# A nanobody against UPF0102 protein CMK05_11400

The surface this nanobody covers on CMK05_11400, a UPF0102 protein from Hyphomonadaceae, includes a helical stretch bearing glutamates, a short strand, and a loop that mixes charged and hydrophobic side chains.

Target sequence: MPRGARQKAEAAGRFAEHYAEFILFLKGYRTLGRREKLPSGELDLVCRKGDLIVIVEVKKRKTFELGAEAVPASSWQRIGRAADLYLARGSGQYYNSDRRYDLFIVLPGLRFCHIHDAWRPDFPLTHG

Starting nanobody: QVQLQESGGGLVQPGGSLRLSCAASGFTFSIANMYWVRQAPEKGLEWVSTISLLGGNIYYKDSVKGRFTVSRDNAKNTLYLQMNSLKPEDAAQYYCAARKLGEDGSTLYRGQGTQVTVSS

Here is the predicted structure of the unmutated complex.
């Protein structure tokens, strides 16, 4: 990747994360952490809404479908492990809180799609 | 409203092949992750394969990897499973499942299944 294009992509990612955090704030979320680096990976946003801890992955893409496809299962698994480590640190007050893993897609023209529960650690079909 | 209808099951000899289809209606197919799962009498539901919205992320259970191929045709609202080199342990009721993503959360739908029998 050329240096100029890499710098633009990094700036666009930082903007997308700030935009997502602002929208989430208006929706009643409170940010607990941002760009948190853990051994297993990086958490874009860690939020709470009431008693719910919400781990938010932020993607900027041209379409909903491209955004929704942007995070493979292996990346979600690393995010899940990073969330475990993050919530175990400090006071640990949120470690046993309910969690949700969301995807926030930033679209052209400052449009967005906030997908609740975009990934679950367990596979969905054992519950009948 | 939502319907997932599997077809293509049947009786096949060990080493044989079958192609399962799943026709979807009542929801926007292109915004759903799609799955194949199966159930044998003495086992619970067992995940077989996953294919993402655009087919960019495809996953298989280890025991079927290299033998089964999942695909989707979003223009036809259809999910497929090509099953080659079938073994007796592959005999099961095969279900198509869809996880529709959205701002209200995700919704999981499952079809009624199609039977695959492997016997000499």
């Amino acid at each position: 990747m050329p240096r100029g294009a890499r710098q633009k992509a990094e700036a666009a990612g930082r903007f997308a994360e700030h935009y997502a955090e602002f929208i989430l704030f208006l929706k009643g979320y409170r940010t607990l952490g941002r760009r948190e680096k853990l051994p297993s990976g990086e958490l874009d946003l860690v939020c709470r809404k009431g008693d719910l801890i919400v781990i938010v992955e932020v993607k900027k893409r041209k379409t909903f479908e491209l955004g929704a496809e942007a995070v493979p299962a292996s990346s979600w698994q690393r995010i899940g492990r990073a969330a475990d480590l993050y919530l175990a640190r400090g006071s640990g007050q949120y470690y046993n809180s309910d969690r949700r893993y969301d995807l926030f897609i930033v679209l052209p023209g400052l449009r967005f799609c906030h997908i609740h529960d975009a990934w679950r650690p367990d596979f969905p079909l054992t519950h009948g | 409203q939502v319907q997932l209808q599997e077809s293509g099951g049947g009786l096949v000899q060990p080493g044989g092949s079958l192609r399962l289809s799943c026709a979807a209606s009542g929801f926007t197919f292109s915004i759903a992750n799609m799955y194949w799962v199966r159930q044998a009498p003495e086992k619970g539901l067992e995940w077989v394969s996953t294919i993402s919205l655009l087919g960019g992320n495809i996953y298989y259970k280890d025991s079927v990897k290299g033998r089964f191929t999942v695909s989707r045709d979003n223009a036809k609202n259809t999910l497929y499973l090509q099953m080659n080199s079938l073994k007796p342990e592959d005999a099961a009721q095969y279900y198509c499942a869809a996880r529709k993503l959205g701002e209200d959360g995700s919704t999981l739908y499952r079809g009624q299944g199609t039977q695959v029998t492997v016997s000499s």

Residues are numbered sequentially along each chain, not by an antibody scheme. All structures and outcomes here come from computation, and none is measured. Each round makes one change to the current lead, the best design so far.

## CDR2 and CDR3 against helix and loop

Round 1 tries S52R in CDR2, which is predicted to render the binder far less potent than the starting design. Serine hydrogen-bonds to target E69, whereas the arginine variant cannot be placed reliably. Opposite charges look attractive, but the long side chain probably lacks room.

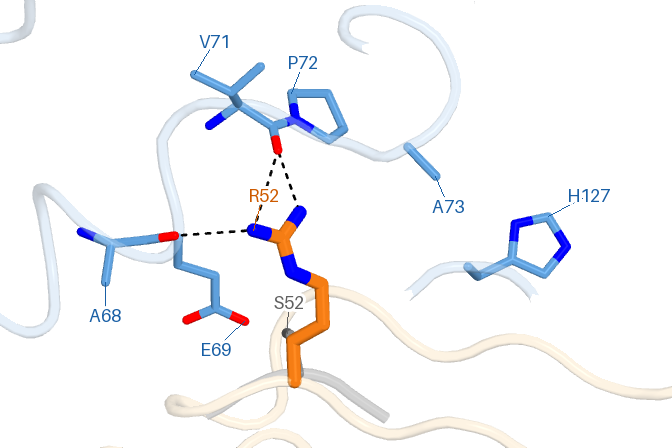
S52R near target A68, E69 and P72, with the old side chain gray, the new one orange and target residues blue. Dashes in these pictures mark polar contacts in a single prediction; the description keeps to bonds found in a majority of the models.

In round 2, swapping L108D into CDR3 boosts predicted binding. Leucine only grazes target P124; aspartate forms a salt bridge with target R120 and rests against F123. Binder L101 and S106 also gain contacts, though binder R99 loses a hydrogen bond. Charge pairing likely drives the gain, and D108 is carried forward.

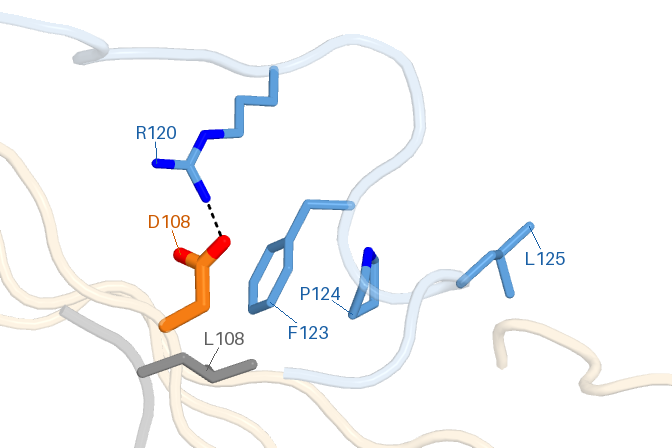
L108D beside target R120, F123 and P124.

Also within CDR3, round 3's L101T sharply decreases computed affinity. Leucine lies against target I115 and A118, and with threonine no dependable pose emerges. A shorter, more polar side chain presumably cannot cover this hydrophobic patch.

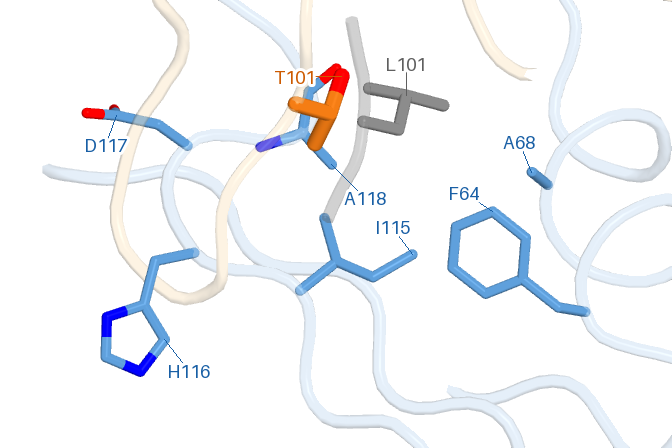
L101T laid onto the earlier design's pose, with target F64, I115 and A118.

In terms of predicted binding, D108G in round 4 is a step backward from the current lead. Glycine gives up the salt bridge to target R120 and hardly reaches F123, while binder L101 leaves target A118. This suggests that the aspartate does more than relieve the binder of a leucine.

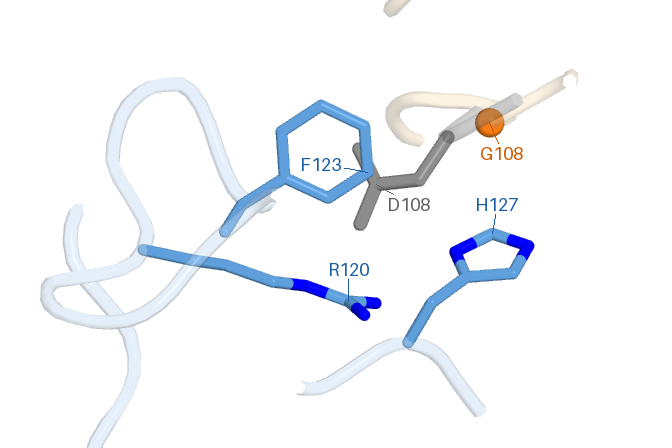
D108G with target R120 and F123.

Bearing D108F in round 5, the binder is expected to bind less strongly. The ring keeps contact with target F123 but cannot form the salt bridge with R120, and nearby CDR3 contacts rearrange. Aromatic packing appears to be a poor substitute for charge here, so D108 stays.

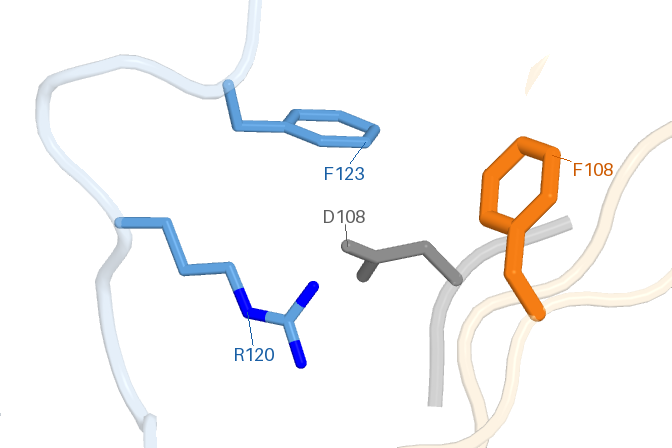
D108F next to target R120 and F123.

## CDR1 and CDR2 along the acidic helix

Round 6, G55H in CDR2: a far worse binder in the prediction. Glycine just brushes target E69, and the histidine variant finds no convincing placement. So slight a contact does not explain the loss; the turn may need glycine's small size or backbone freedom.

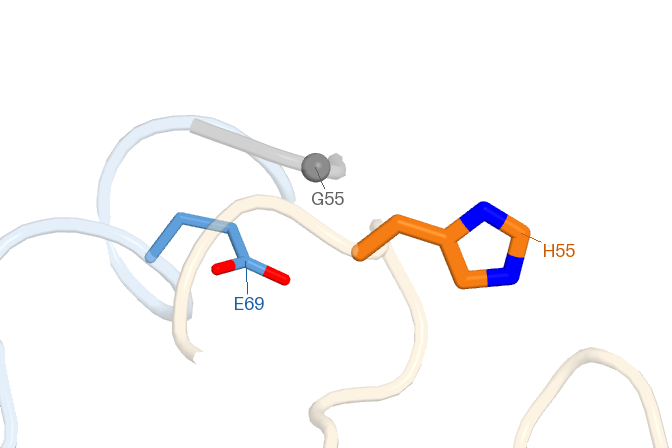
G55H near target E69.

Round 7 brings I31R to CDR1, which is modelled as making the binder more potent. Isoleucine touches target F64. Arginine keeps that contact, lies along target E65 and forms a salt bridge with it. Its hydrocarbon stem and charged tip seem well matched to an aromatic residue beside an acid. Despite some lost contacts with the target loop, R31 joins the current lead.

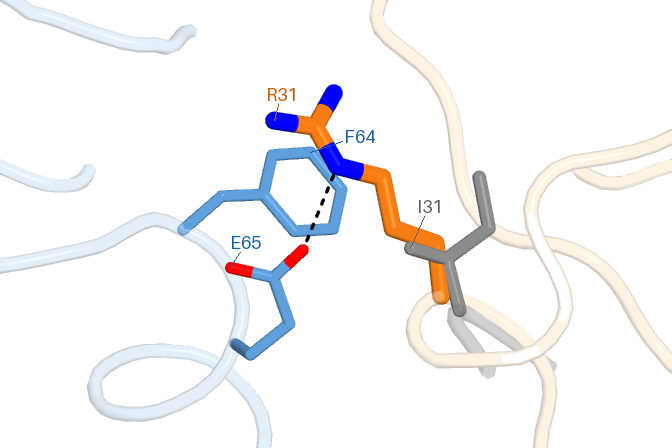
I31R beside target F64 and E65.

Swapped into the current lead in round 8, S52D leaves predicted binding about the same. The hydrogen bond to target E69 gives way to close contact between like charges. New packing elsewhere, including binder Y35 on target F123, may offset that cost. Serine is retained.

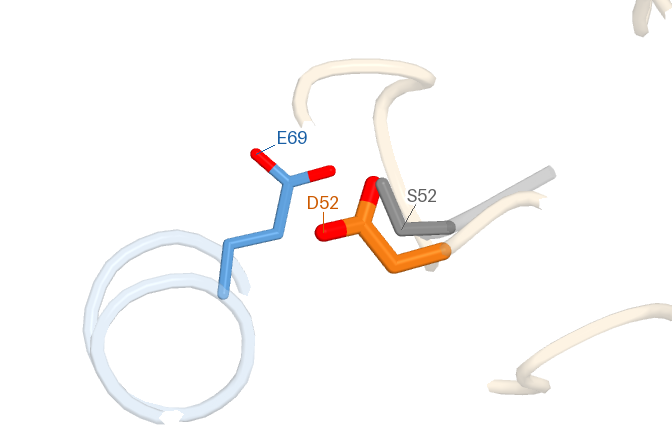
S52D with target E69.

Within CDR2, round 9's L53F decreases modelled affinity. Both side chains meet target A68, and the backbone hydrogen bond to target E69 survives, but phenylalanine loses leucine's contact with target E65. Binder E103 also parts from target C113. The rigid ring probably follows the helix surface less well.

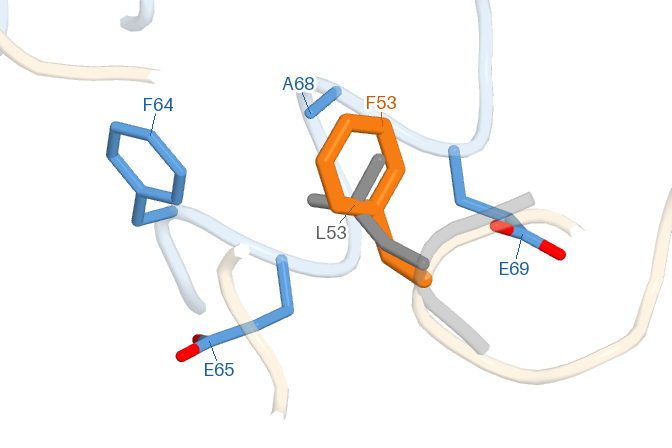
L53F among target F64, E65, A68 and E69.

For computed binding, S52G in round 10 is neither a clear gain nor a clear loss. Glycine cannot make serine's hydrogen bond to target E69, but binder N57 now leans on that glutamate, and binder Y35 and V37 gain contacts with the target loop. The hydroxyl seems dispensable in this setting, and the current lead stands.

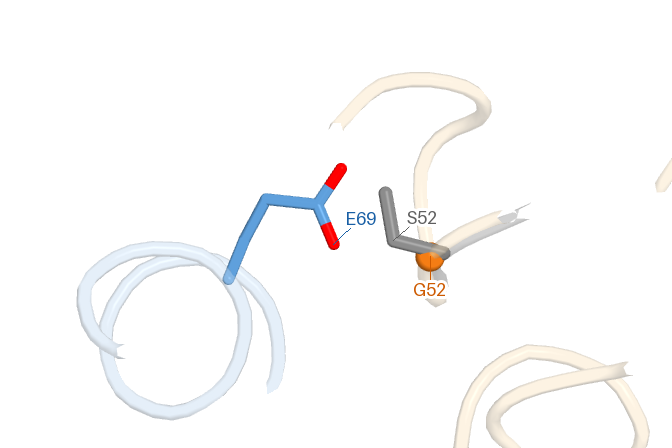
S52G next to target E69.

## The helix and its neighboring hydrophobic patch

With L101I in CDR3, the binder of round 11 is predicted to bind less strongly. In the current lead, leucine spans target F64 and A118; isoleucine meets F64 and I115 instead. The salt bridge from binder D108 to target R120 also disappears. Moving the side-chain branch closer to the backbone may shift the rest of CDR3, even though size and hydrophobicity are preserved.

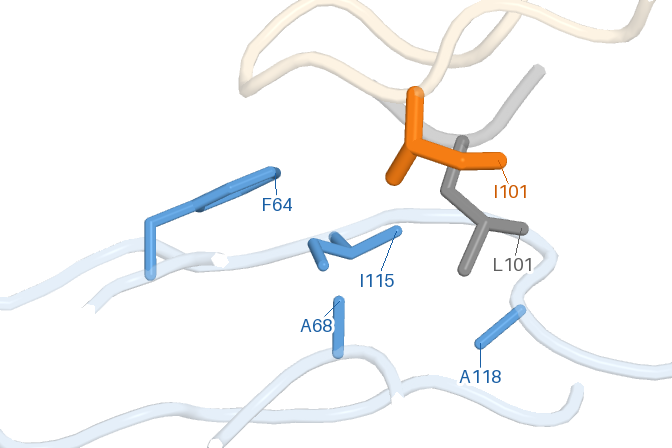
L101I with target F64, I115 and A118.

Round 12, S30I in CDR1: a better binder, as computed. Serine's hydrogen bond to target E65 is replaced by packing against the same residue. An exposed hydrogen bond competes with water, so covering the glutamate's hydrocarbon portion may be worth more. I30 is carried forward.

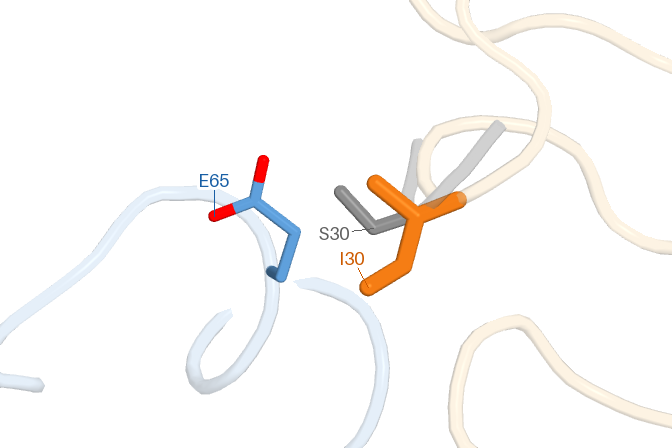
S30I beside target E65.

Round 13 applies S52D with I30 in place, and the change is expected to render the binder less potent. Aspartate again trades the hydrogen bond for a negative charge near target E69, while binder Y59 switches its hydrogen bond from target A73 to S74. The extra packing of round 8 does not appear, perhaps leaving the repulsion uncompensated.

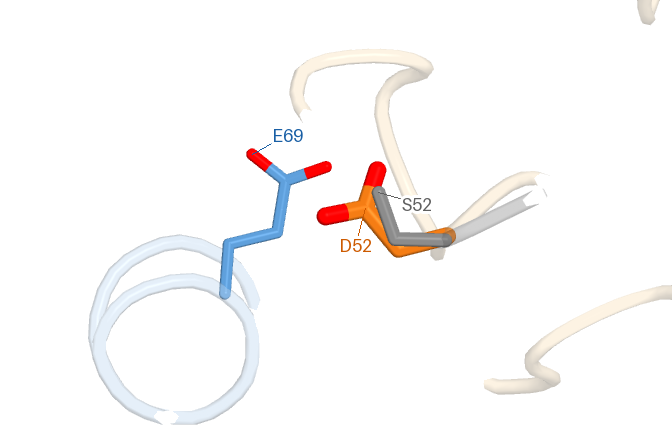
S52D near target E69.

Introduced in round 14, L101K severely impairs predicted binding. Leucine sits against target F64 and A118, whereas the lysine variant yields no trustworthy complex. Burying a charge on this nonpolar patch is likely to be costly.

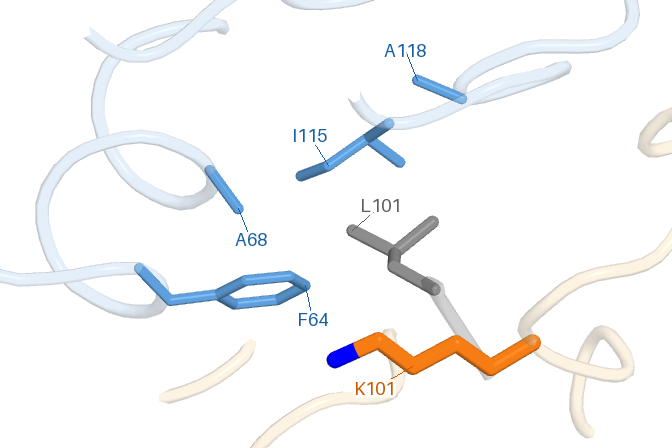
L101K laid onto the earlier design's pose, with target F64, I115 and A118.

## Around target H116 and E65

Within CDR3, round 15's G105D greatly decreases predicted affinity. Glycine lightly touches target H116, and aspartate finds no lasting partner. Binder R31, R99 and L101 all lose some packing, which suggests that a change in CDR3 shape spreads across the interface.

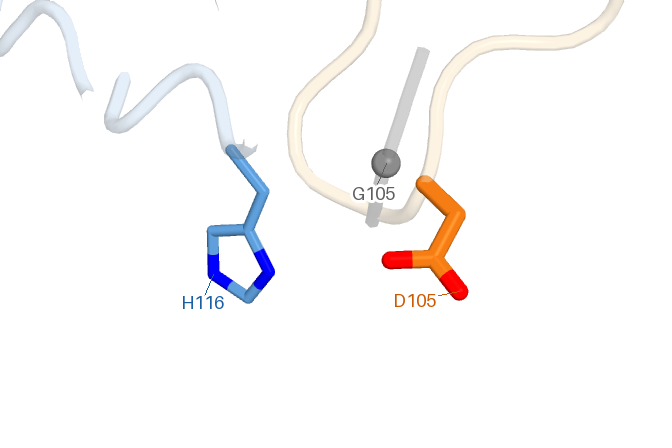
G105D next to target H116.

In modelled binding, round 16's L54R in CDR2 is a large step backward. Leucine covers target E65, L66 and E69; arginine keeps only the E65 packing and the backbone hydrogen bond to E69. Binder I30 and R31 also lose their hold on target E65, salt bridge included. The new arginine may compete with R31, so an acidic surface need not welcome every positive charge.

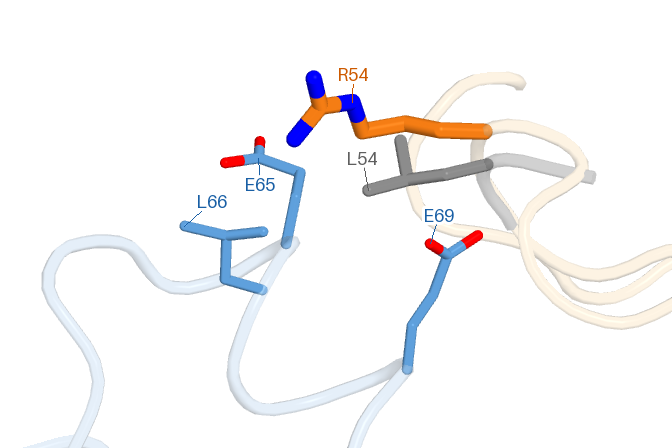
L54R with target E65, L66 and E69.

Bearing R31N in round 17, the binder is computed to bind much less strongly. Asparagine still meets target F64 but loses both the packing and the salt bridge with E65, and binder L101 slips off target F64. Like the original isoleucine, it lacks the reach and charge that seem to suit this position.

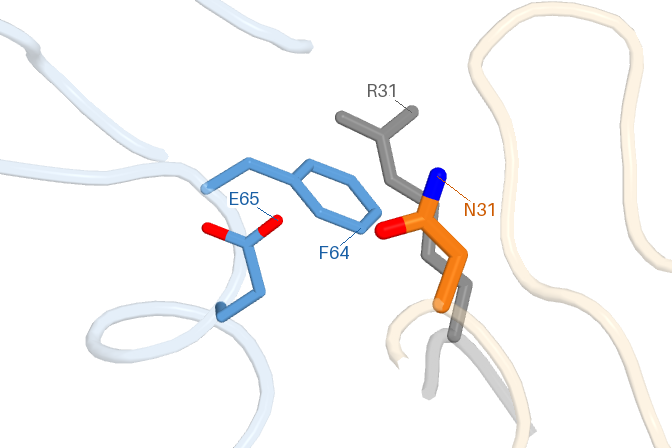
R31N beside target F64 and E65.

Round 18, G105Q: a worse binder by prediction. Glycine skims target H116, and glutamine adds only a faint touch on target D117. Binder D104 gains a hydrogen bond, but binder L101 moves from target F64 and A118 to I115. Both replacements at position 105 disturb L101, so glycine probably helps preserve the loop's shape.

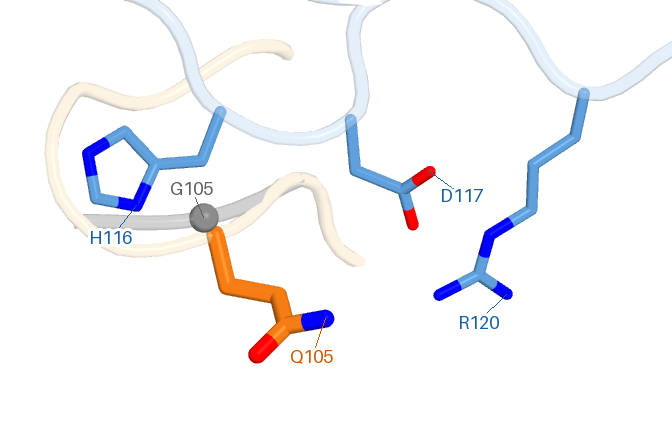
G105Q near target H116, D117 and R120.

## The whole interface

The best design overall combines S30I, I31R and L108D. It is predicted to bind far better than the start, and its interface is modelled with confidence.

Final nanobody: QVQLQESGGGLVQPGGSLRLSCAASGFTFIRANMYWVRQAPEKGLEWVSTISLLGGNIYYKDSVKGRFTVSRDNAKNTLYLQMNSLKPEDAAQYYCAARKLGEDGSTDYRGQGTQVTVSS

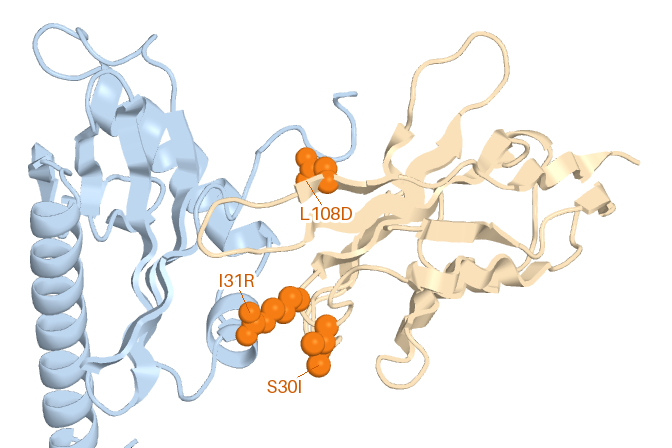
The final complex, with the target pale blue, the binder pale orange and the side chains changed by S30I, I31R and L108D as orange spheres.

The predictions favor a binder with a matching charge for each part of the site: arginine at 31 for target E65 on the helix, and aspartate at 108 for target R120 in the loop. They also favor closely fitted aliphatic side chains, with isoleucine at 30 and leucines at 53 and 54 along the helix, and leucine at 101 between target F64 and A118. The CDR2 backbone hydrogen-bonds to target E69, while binder Y35, V37 and W47, which are never varied, cover the target loop from F123 to L125.

Binder positions 55 and 105 fare best as glycine, and 52 as a small neutral residue. The predictions argue against arginine at 52 or 54, a ring at 53, a polar or β-branched residue at 101, and giving up the charge at 31 or 108.